# Fitting a nanobody to a DUF167 domain

How can a binder cover a surface where greasy side chains sit among charged ones, without stranding polar groups that were content in water? That is the problem posed by the strands and helix of this site on a DUF167 domain-containing protein from an unclassified Verrucomicrobium.

Target: MGDDSVNVACKVTPNARRSEIIGWGADEQGRRVLLVKLAAPALEGKANKELVRFLAEWLGCAKGEVSLLRGDTSRTKLLQVPATAQERLQEV

Starting nanobody: EVQLLESGGGLVQPGGSLRLSCAASGRTFSIVRMAWFRQAPGKERELVSEISSSGSTKYADSVKGRFTISRDNSKNTLYLQMNSLKPEDTAVYYCNAIRSLDYYSPDYWGQGTLVTVSS

Computed backbone of the complex, before any changes:
Amino acid sequence: MGDDSVNVACKVTPNARRSEIIGWGADEQGRRVLLVKLAAPALEGKANKELVRFLAEWLGCAKGEVSLLRGDTSRTKLLQVPATAQERLQEV
Amino acid sequence: EVQLLESGGGLVQPGGSLRLSCAASGRTFSIVRMAWFRQAPGKERELVSEISSSGSTKYADSVKGRFTISRDNSKNTLYLQMNSLKPEDTAVYYCNAIRSLDYYSPDYWGQGTLVTVSS
Repeated sequence: MGDDSVNVACKVTPNARRSEIIGWGADEQGRRVLLVKLAAPALEGKANKELVRFLAEWLGCAKGEVSLLRGDTSRTKLLQVPATAQERLQEV
Repeated sequence: EVQLLESGGGLVQPGGSLRLSCAASGRTFSIVRMAWFRQAPGKERELVSEISSSGSTKYADSVKGRFTISRDNSKNTLYLQMNSLKPEDTAVYYCNAIRSLDYYSPDYWGQGTLVTVSS
């Protein structure tokens, strides 16, 4: 169950020239967040769609395997990705 | 439910060496990353070195070429070989482990071992 997927918190910066992963940061609780620039406007639907598309591409998995769980209107978004993505995520 | 216990700290002169150990116990078979952090008085805790389950390593710039991280999976033990020690290396050194990169998965920490580098 939890072994098939992992939750990844992303702190997004919209309106970038290109989408890219910047690195790992921490939230106010000291938990890991992935810092991501997105080539999409700050409008919540567009940024969310680009985040899912970009992460799936970067991780090498299908878009349907990346789910937005929380943060539709927030710059900090919680996503669920396949557990196999941990290898790629360790390399950030 | 991973417990970490550091050892090997102490007082050493500049230019000296120390080897830190961290014994891991409990549910250790799926640890994806182990690391050494350090915290000097009045400073924030900082990453010194980390090693993944695949053996990939990273080092802070300040310790590259002087420190070597290694891991003995048969003993569930993490090591930090510290050579050419400087007064700036004085800190409490903490062992850290992560069983998963999942946002809700906790980091596991040892209690720390003090390293003092002084004339």

All structures are predicted and all outcomes are inferred from them, with nothing measured. Each step mutates the incumbent, the best nanobody so far. Numbering is sequential along each chain, not by an antibody scheme.

## 1. Tyr103Phe

What happens when this CDR3 ring loses its hydroxyl? Predicted binding is far weaker, and the starting design stays. Tyr103 pairs backbones with the target's Asn7, lies against Ala9, Arg31 and Leu78, and hydrogen-bonds to Asp27. With phenylalanine, no reliable pose emerges. A large ring may need a polar tip to sit beside that carboxylate.

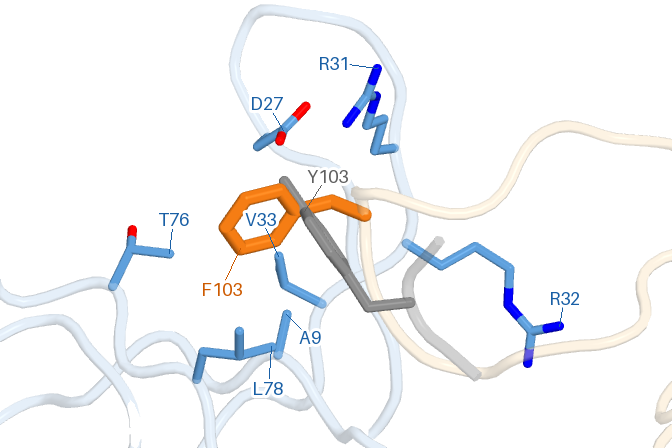
Tyr103Phe near the target's Ala9, Asp27, Arg31 and Leu78, with the old side chain gray, the new one orange and target residues blue. Throughout, dashed lines are the polar contacts of just the one model drawn; the text follows the consensus of the predictions, so the two can differ.

## 2. Tyr103Val

How does a small, branched side chain fare there? It scores above the start and becomes the incumbent. Valine keeps the backbone pairing and the contacts with the target's Asn7, Ala9 and Arg31, but gives up Asp27 and Leu78. In CDR2, Ser53 and Ser54 gain hydrogen bonds to the target's Gln90 and Glu91. The Asp27 bond is thus dispensable, perhaps because valine stops short of the charge.

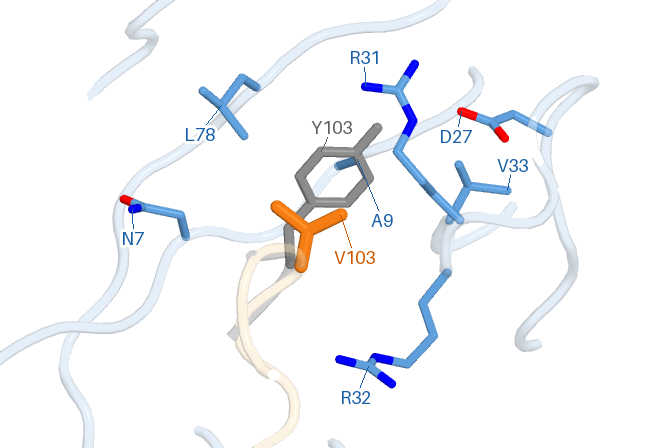
Tyr103Val beside the target's Asn7, Ala9, Asp27 and Arg31.

## 3. Lys58Arg and Leu101Asp

What about arginine in CDR2 with an acid in CDR3? The pair is far less likely to bind, by the model, and has no dependable pose. In the incumbent, Lys58 hydrogen-bonds to the target's Val92 backbone, while Leu101 nestles against Trp24, Gln86, Leu89 and Gln90. Burying a charge in that partly greasy patch is probably costly, though either mutation could be responsible.

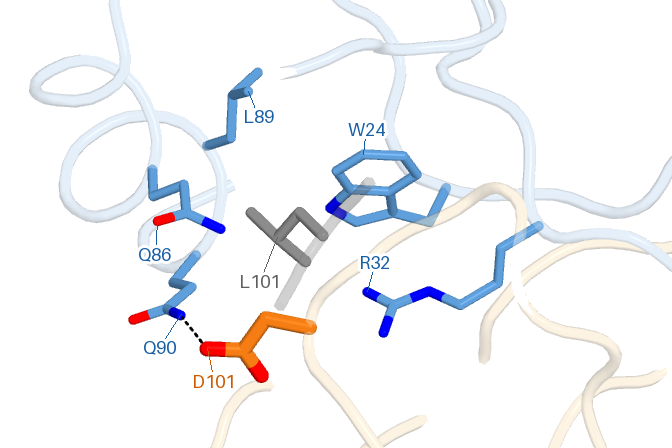
Leu101Asp near the target's Trp24, Gln86, Leu89 and Gln90.

## 4. Val32Asp and Ser105Gly

How do an acid in CDR1 and glycine in CDR3 compare? They are far inferior by the score. The binder's Val32 only grazes the target's Gln86 and Gln90, and Ser105 bonds through its backbone to the target's Arg32. The variant's placement is uncertain. Glycine may loosen the loop, but these contacts do not settle the cause.

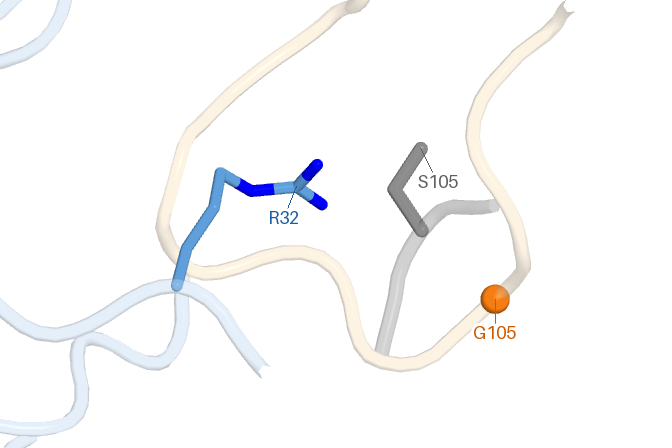
Ser105Gly, laid onto the earlier pose, beside the target's Arg32.

## 5. Lys58Gln

What follows from making this CDR2 side chain neutral? The variant is predicted to bind far more weakly and finds no convincing pose. Shorter and uncharged, glutamine may be unable to replace lysine's bond to the target's Val92 backbone in this arrangement.

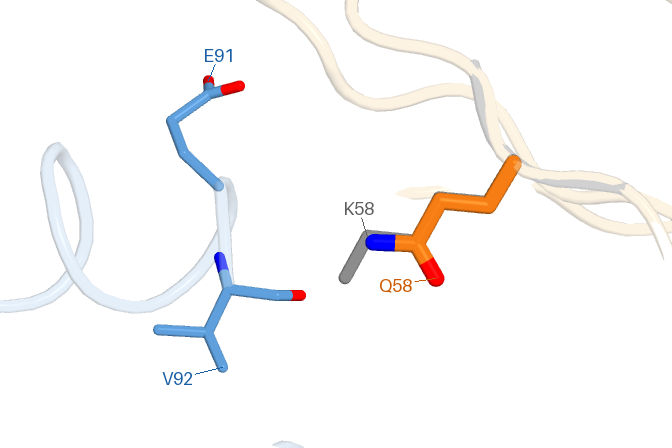
Lys58Gln, laid onto the earlier pose, near the target's Glu91 and Val92.

## 6. Ser52Gly and Ser105Tyr

What if a CDR2 serine shrinks while a CDR3 serine grows? The design scores far below the incumbent, with no trustworthy pose. Ser52 touches the target's Gln90 and hydrogen-bonds to Glu91, whereas glycine has no hydroxyl to offer. Tyrosine might also crowd the backbone bond from position 105 to the target's Arg32.

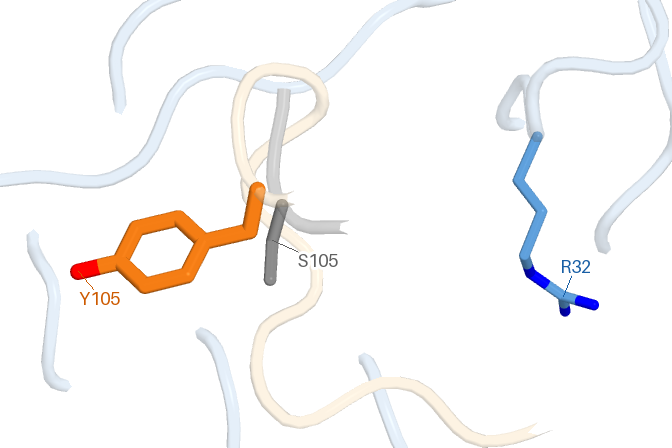
Ser105Tyr beside the target's Arg32.

## 7. Ile98Leu, Ser100Asp, Leu101Asp and Val103Trp

How does this remodelled CDR3 fare? Predicted binding is far weaker, and the Val103 design remains the incumbent. There, Ile98 rests on the target's Arg32, Ser100 hydrogen-bonds to Gln86, Leu101 covers Trp24 and Leu89, and Val103 adjoins Ala9. The variant has no reliable pose. Added charge or tryptophan's bulk could be the cause.

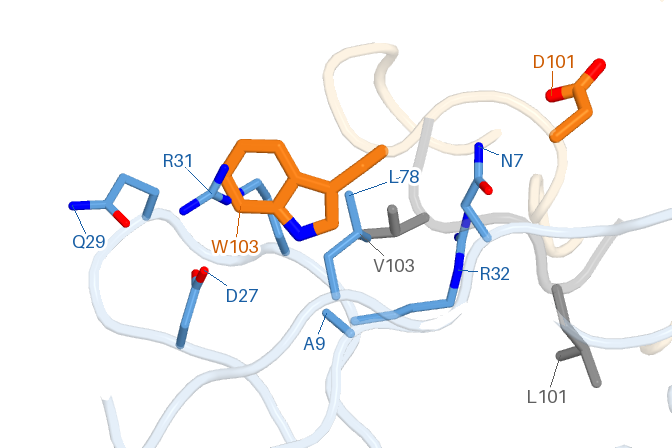
Val103Trp and Leu101Asp, laid onto the earlier pose, with the target's Asn7, Ala9, Asp27 and Arg31.

## 8. Ser52Asn, Lys58Gln, Leu101Tyr and Val103Tyr

What comes of amides in CDR2 and tyrosines in CDR3? The combination is superior by the score, and all four mutations carry forward.

The pose shifts. Asn52 bonds to the target's Gln90 backbone instead of Glu91, and Gln58 moves from Val92 to Trp24. Tyr101 keeps leucine's packing against Trp24 and Leu89 and adds a hydrogen bond to Gln90, while Tyr103 regains Asp27 and Leu78. The binder's Glu50 and Asn96 engage the target's Arg32, and its Arg33 reaches the Val92 backbone, although some earlier hydrogen bonds disappear.

No single mutation earns the credit. Lys58Gln scores poorly alone, so its effect appears to depend on context.

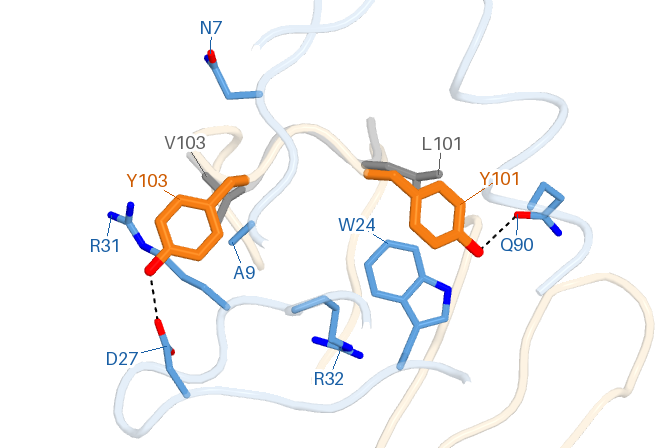
Val103Tyr and Leu101Tyr among the target's Asn7, Trp24, Asp27 and Gln90.

## 9. Ser54Lys and Tyr101Asn

What about lysine in CDR2 and a small amide in CDR3? By the model, this variant is far less likely to bind, and its pose is unresolved. Ser54 only brushes the target's Gln90, but Tyr101 spreads across Trp24, Leu89 and Gln90. Losing that cover is a plausible cause, though lysine may contribute.

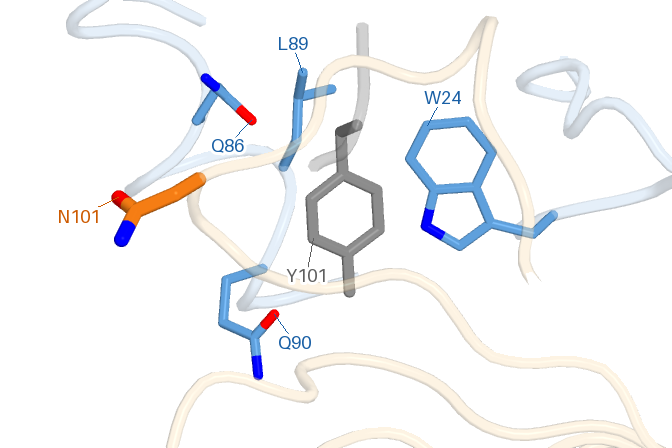
Tyr101Asn, laid onto the earlier pose, near the target's Trp24, Leu89 and Gln90.

## 10. Asn52Thr and Ile98Trp

How do threonine in CDR2 and tryptophan in CDR3 compare? They score far below the incumbent. Thr52 touches the target's Gln90 without asparagine's hydrogen bond, and Trp98 rests on the target's Arg32 as isoleucine does. The binder's Arg33 and Asn96 lose their bonds to Val92 and Arg32, which suggests a disturbed polar network.

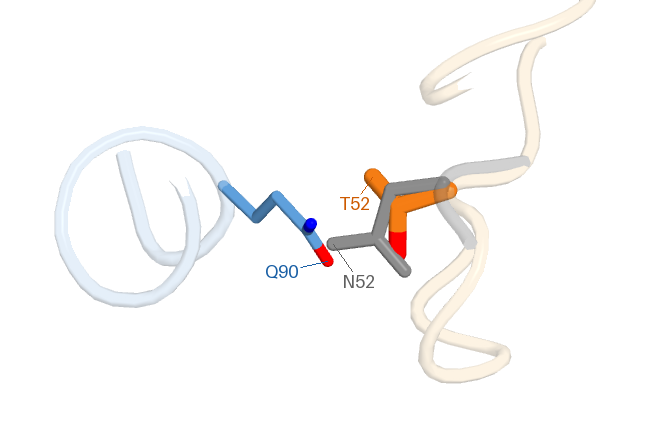
Asn52Thr beside the target's Gln90, with the old binder laid onto the new pose.

## 11. Ile98Phe and Asp102Glu

What happens when two CDR3 residues grow but keep their character? The pair is predicted to bind far more weakly, with no dependable pose. Ile98 contacts the target's Arg32, and Asp102 hydrogen-bonds to the backbone and side chain of Asn7. Glutamate may overreach, or the ring may crowd the arginine.

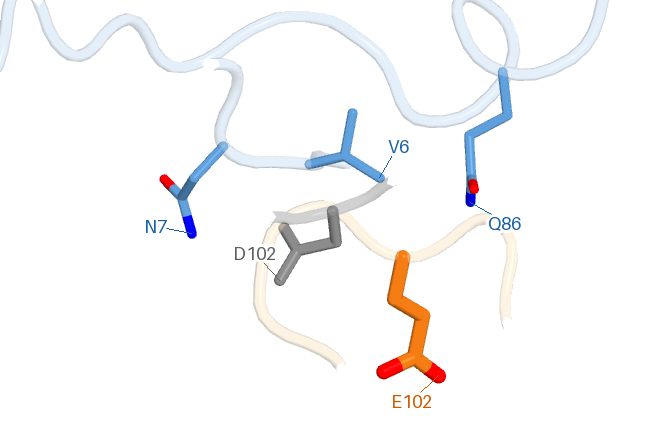
Asp102Glu, laid onto the earlier pose, near the target's Val6 and Asn7.

## 12. Arg33Ser and Asn52Ser

What do serines in CDR1 and CDR2 bring? Predicted binding is stronger, making this the incumbent. The binder's Arg33 contacts the target's Trp24 and Val92 but sits close to its Arg32, another positive charge. Ser33 only skims that arginine, and Ser52 gives up the bond to Gln90.

As the pose shifts, framework Phe37 settles against the target's Trp24, Gly25 and Arg32, while Ser53 and Tyr101 lose bonds to Gln90 and Gln86. Relief of repulsion may explain the gain, but neither mutation is tested alone.

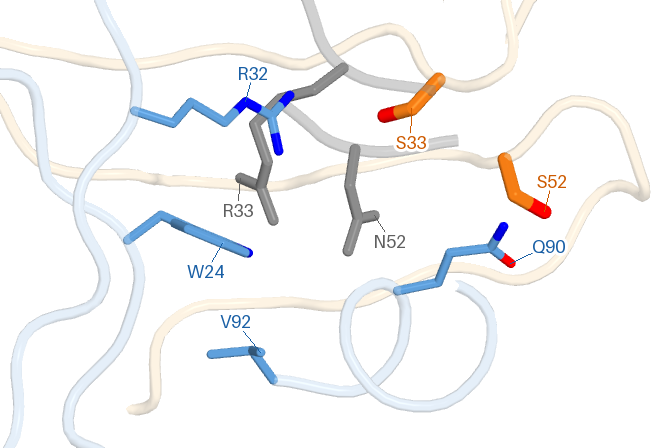
Arg33Ser and Asn52Ser near the target's Trp24, Arg32, Gln90 and Val92.

## 13. Tyr101Trp

How does a larger ring fare in this CDR3 position? It is far inferior by the score. Tryptophan keeps tyrosine's contacts with the target's Trp24, Leu89 and Gln90 and adds Gln86, so the contacts leave the drop unexplained.

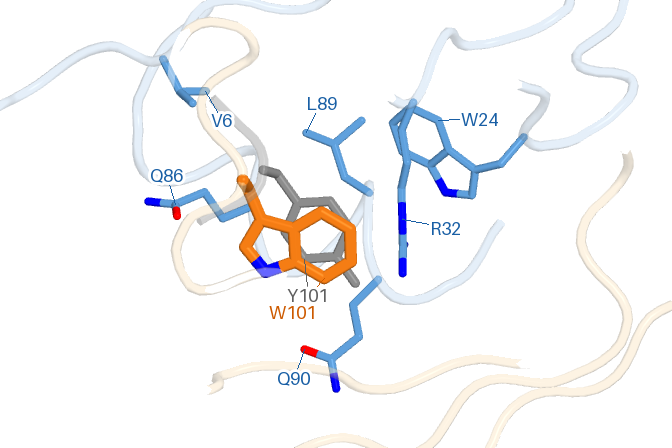
Tyr101Trp among the target's Trp24, Gln86, Leu89 and Gln90.

## 14. Gln58Asn, Arg99Met, Tyr101Asp and Asp107His

What follows from a shorter CDR2 amide and rearranged CDR3 charges? Predicted binding is far weaker, and no convincing pose appears. In the incumbent, Gln58 now bonds to the target's Gln90 backbone, Tyr101 covers Trp24 and Leu89, and Asp107 forms a salt bridge with Arg32. Arg99 has no lasting partner. With so much altered, no single cause stands out.

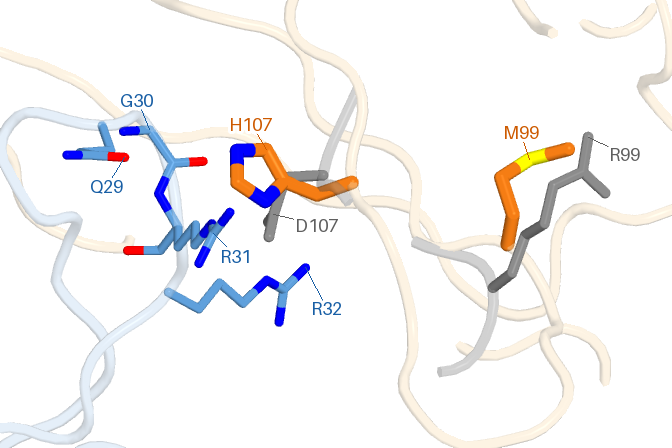
Asp107His and Arg99Met, laid onto the earlier pose, near the target's Gly30, Arg31 and Arg32.

## 15. Tyr103Met and Asp107Asn

What about a flexible chain and a neutral amide in CDR3? The variant scores below the incumbent and docks differently. Met103 keeps the backbone pairing with the target's Asn7 and touches Val6, but loses Ala9, Asp27, Arg31 and Leu78. Asn107 trades the Arg32 salt bridge for Asn7 and Leu69. Either loss could matter.

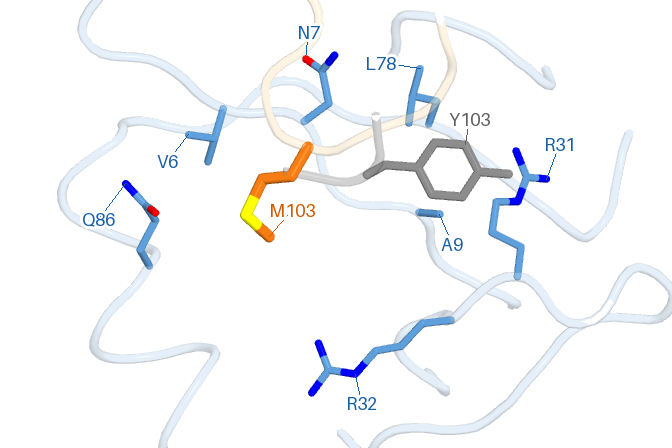
Tyr103Met near the target's Val6, Asn7, Ala9 and Leu78.

## 16. Asp107Ile

What if this CDR3 acid turns hydrophobic? The design is far less likely to bind, by the model. The salt bridge to the target's Arg32 disappears, and in a different pose Ile107 lies against Ser5, Val6, Asn7, Leu69 and Gln80. The charge pair probably helps hold the incumbent's orientation.

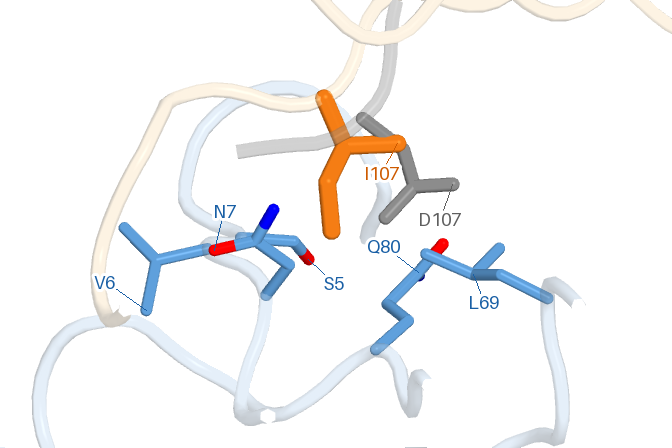
Asp107Ile with the target's Ser5, Val6, Asn7, Leu69 and Gln80, the old binder laid onto the new pose.

## What this target wants

The best design comes from step 12. It scores far above the start, has a confidently predicted interface, and carries Arg33Ser, Lys58Gln and Leu101Tyr.

Final nanobody: EVQLLESGGGLVQPGGSLRLSCAASGRTFSIVSMAWFRQAPGKERELVSEISSSGSTQYADSVKGRFTISRDNSKNTLYLQMNSLKPEDTAVYYCNAIRSYDYYSPDYWGQGTLVTVSS

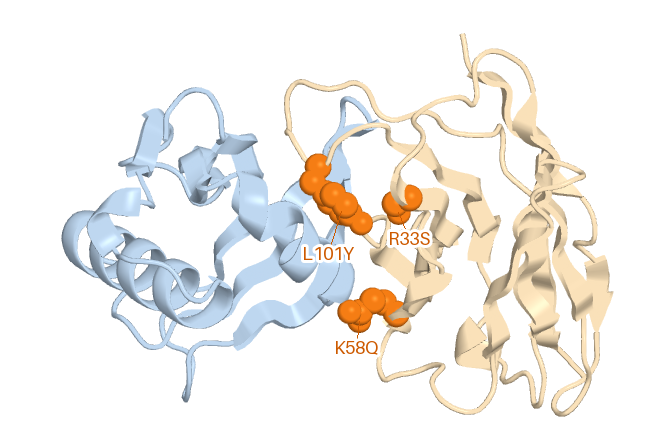
The final complex, with the target pale blue, the binder pale orange and side chains that differ from the start as orange spheres.

The predictions favor surrounding the target's Arg32 with acids at binder positions 50 and 107, an amide at 96, isoleucine at 98 and a small neutral residue at 33. They favor Tyr101 over the target's Trp24 and Leu89, Asp102 against Asn7, and Gln58 by Gln90 in this pose. Position 103 pairs backbones with Asn7 and suits tyrosine or, in the earlier setting, valine.

The framework also contributes, though no step mutates it: Phe37, Arg45, Leu47 and Trp109 line the target from Trp24 to Gly30, and Glu44 pairs with its Lys11.

The predictions disfavor phenylalanine at 103, tryptophan at 101 and replacing the acid at 107. Small polar residues at 101 and aromatics at 98 also look worth avoiding, though they appear only alongside other mutations.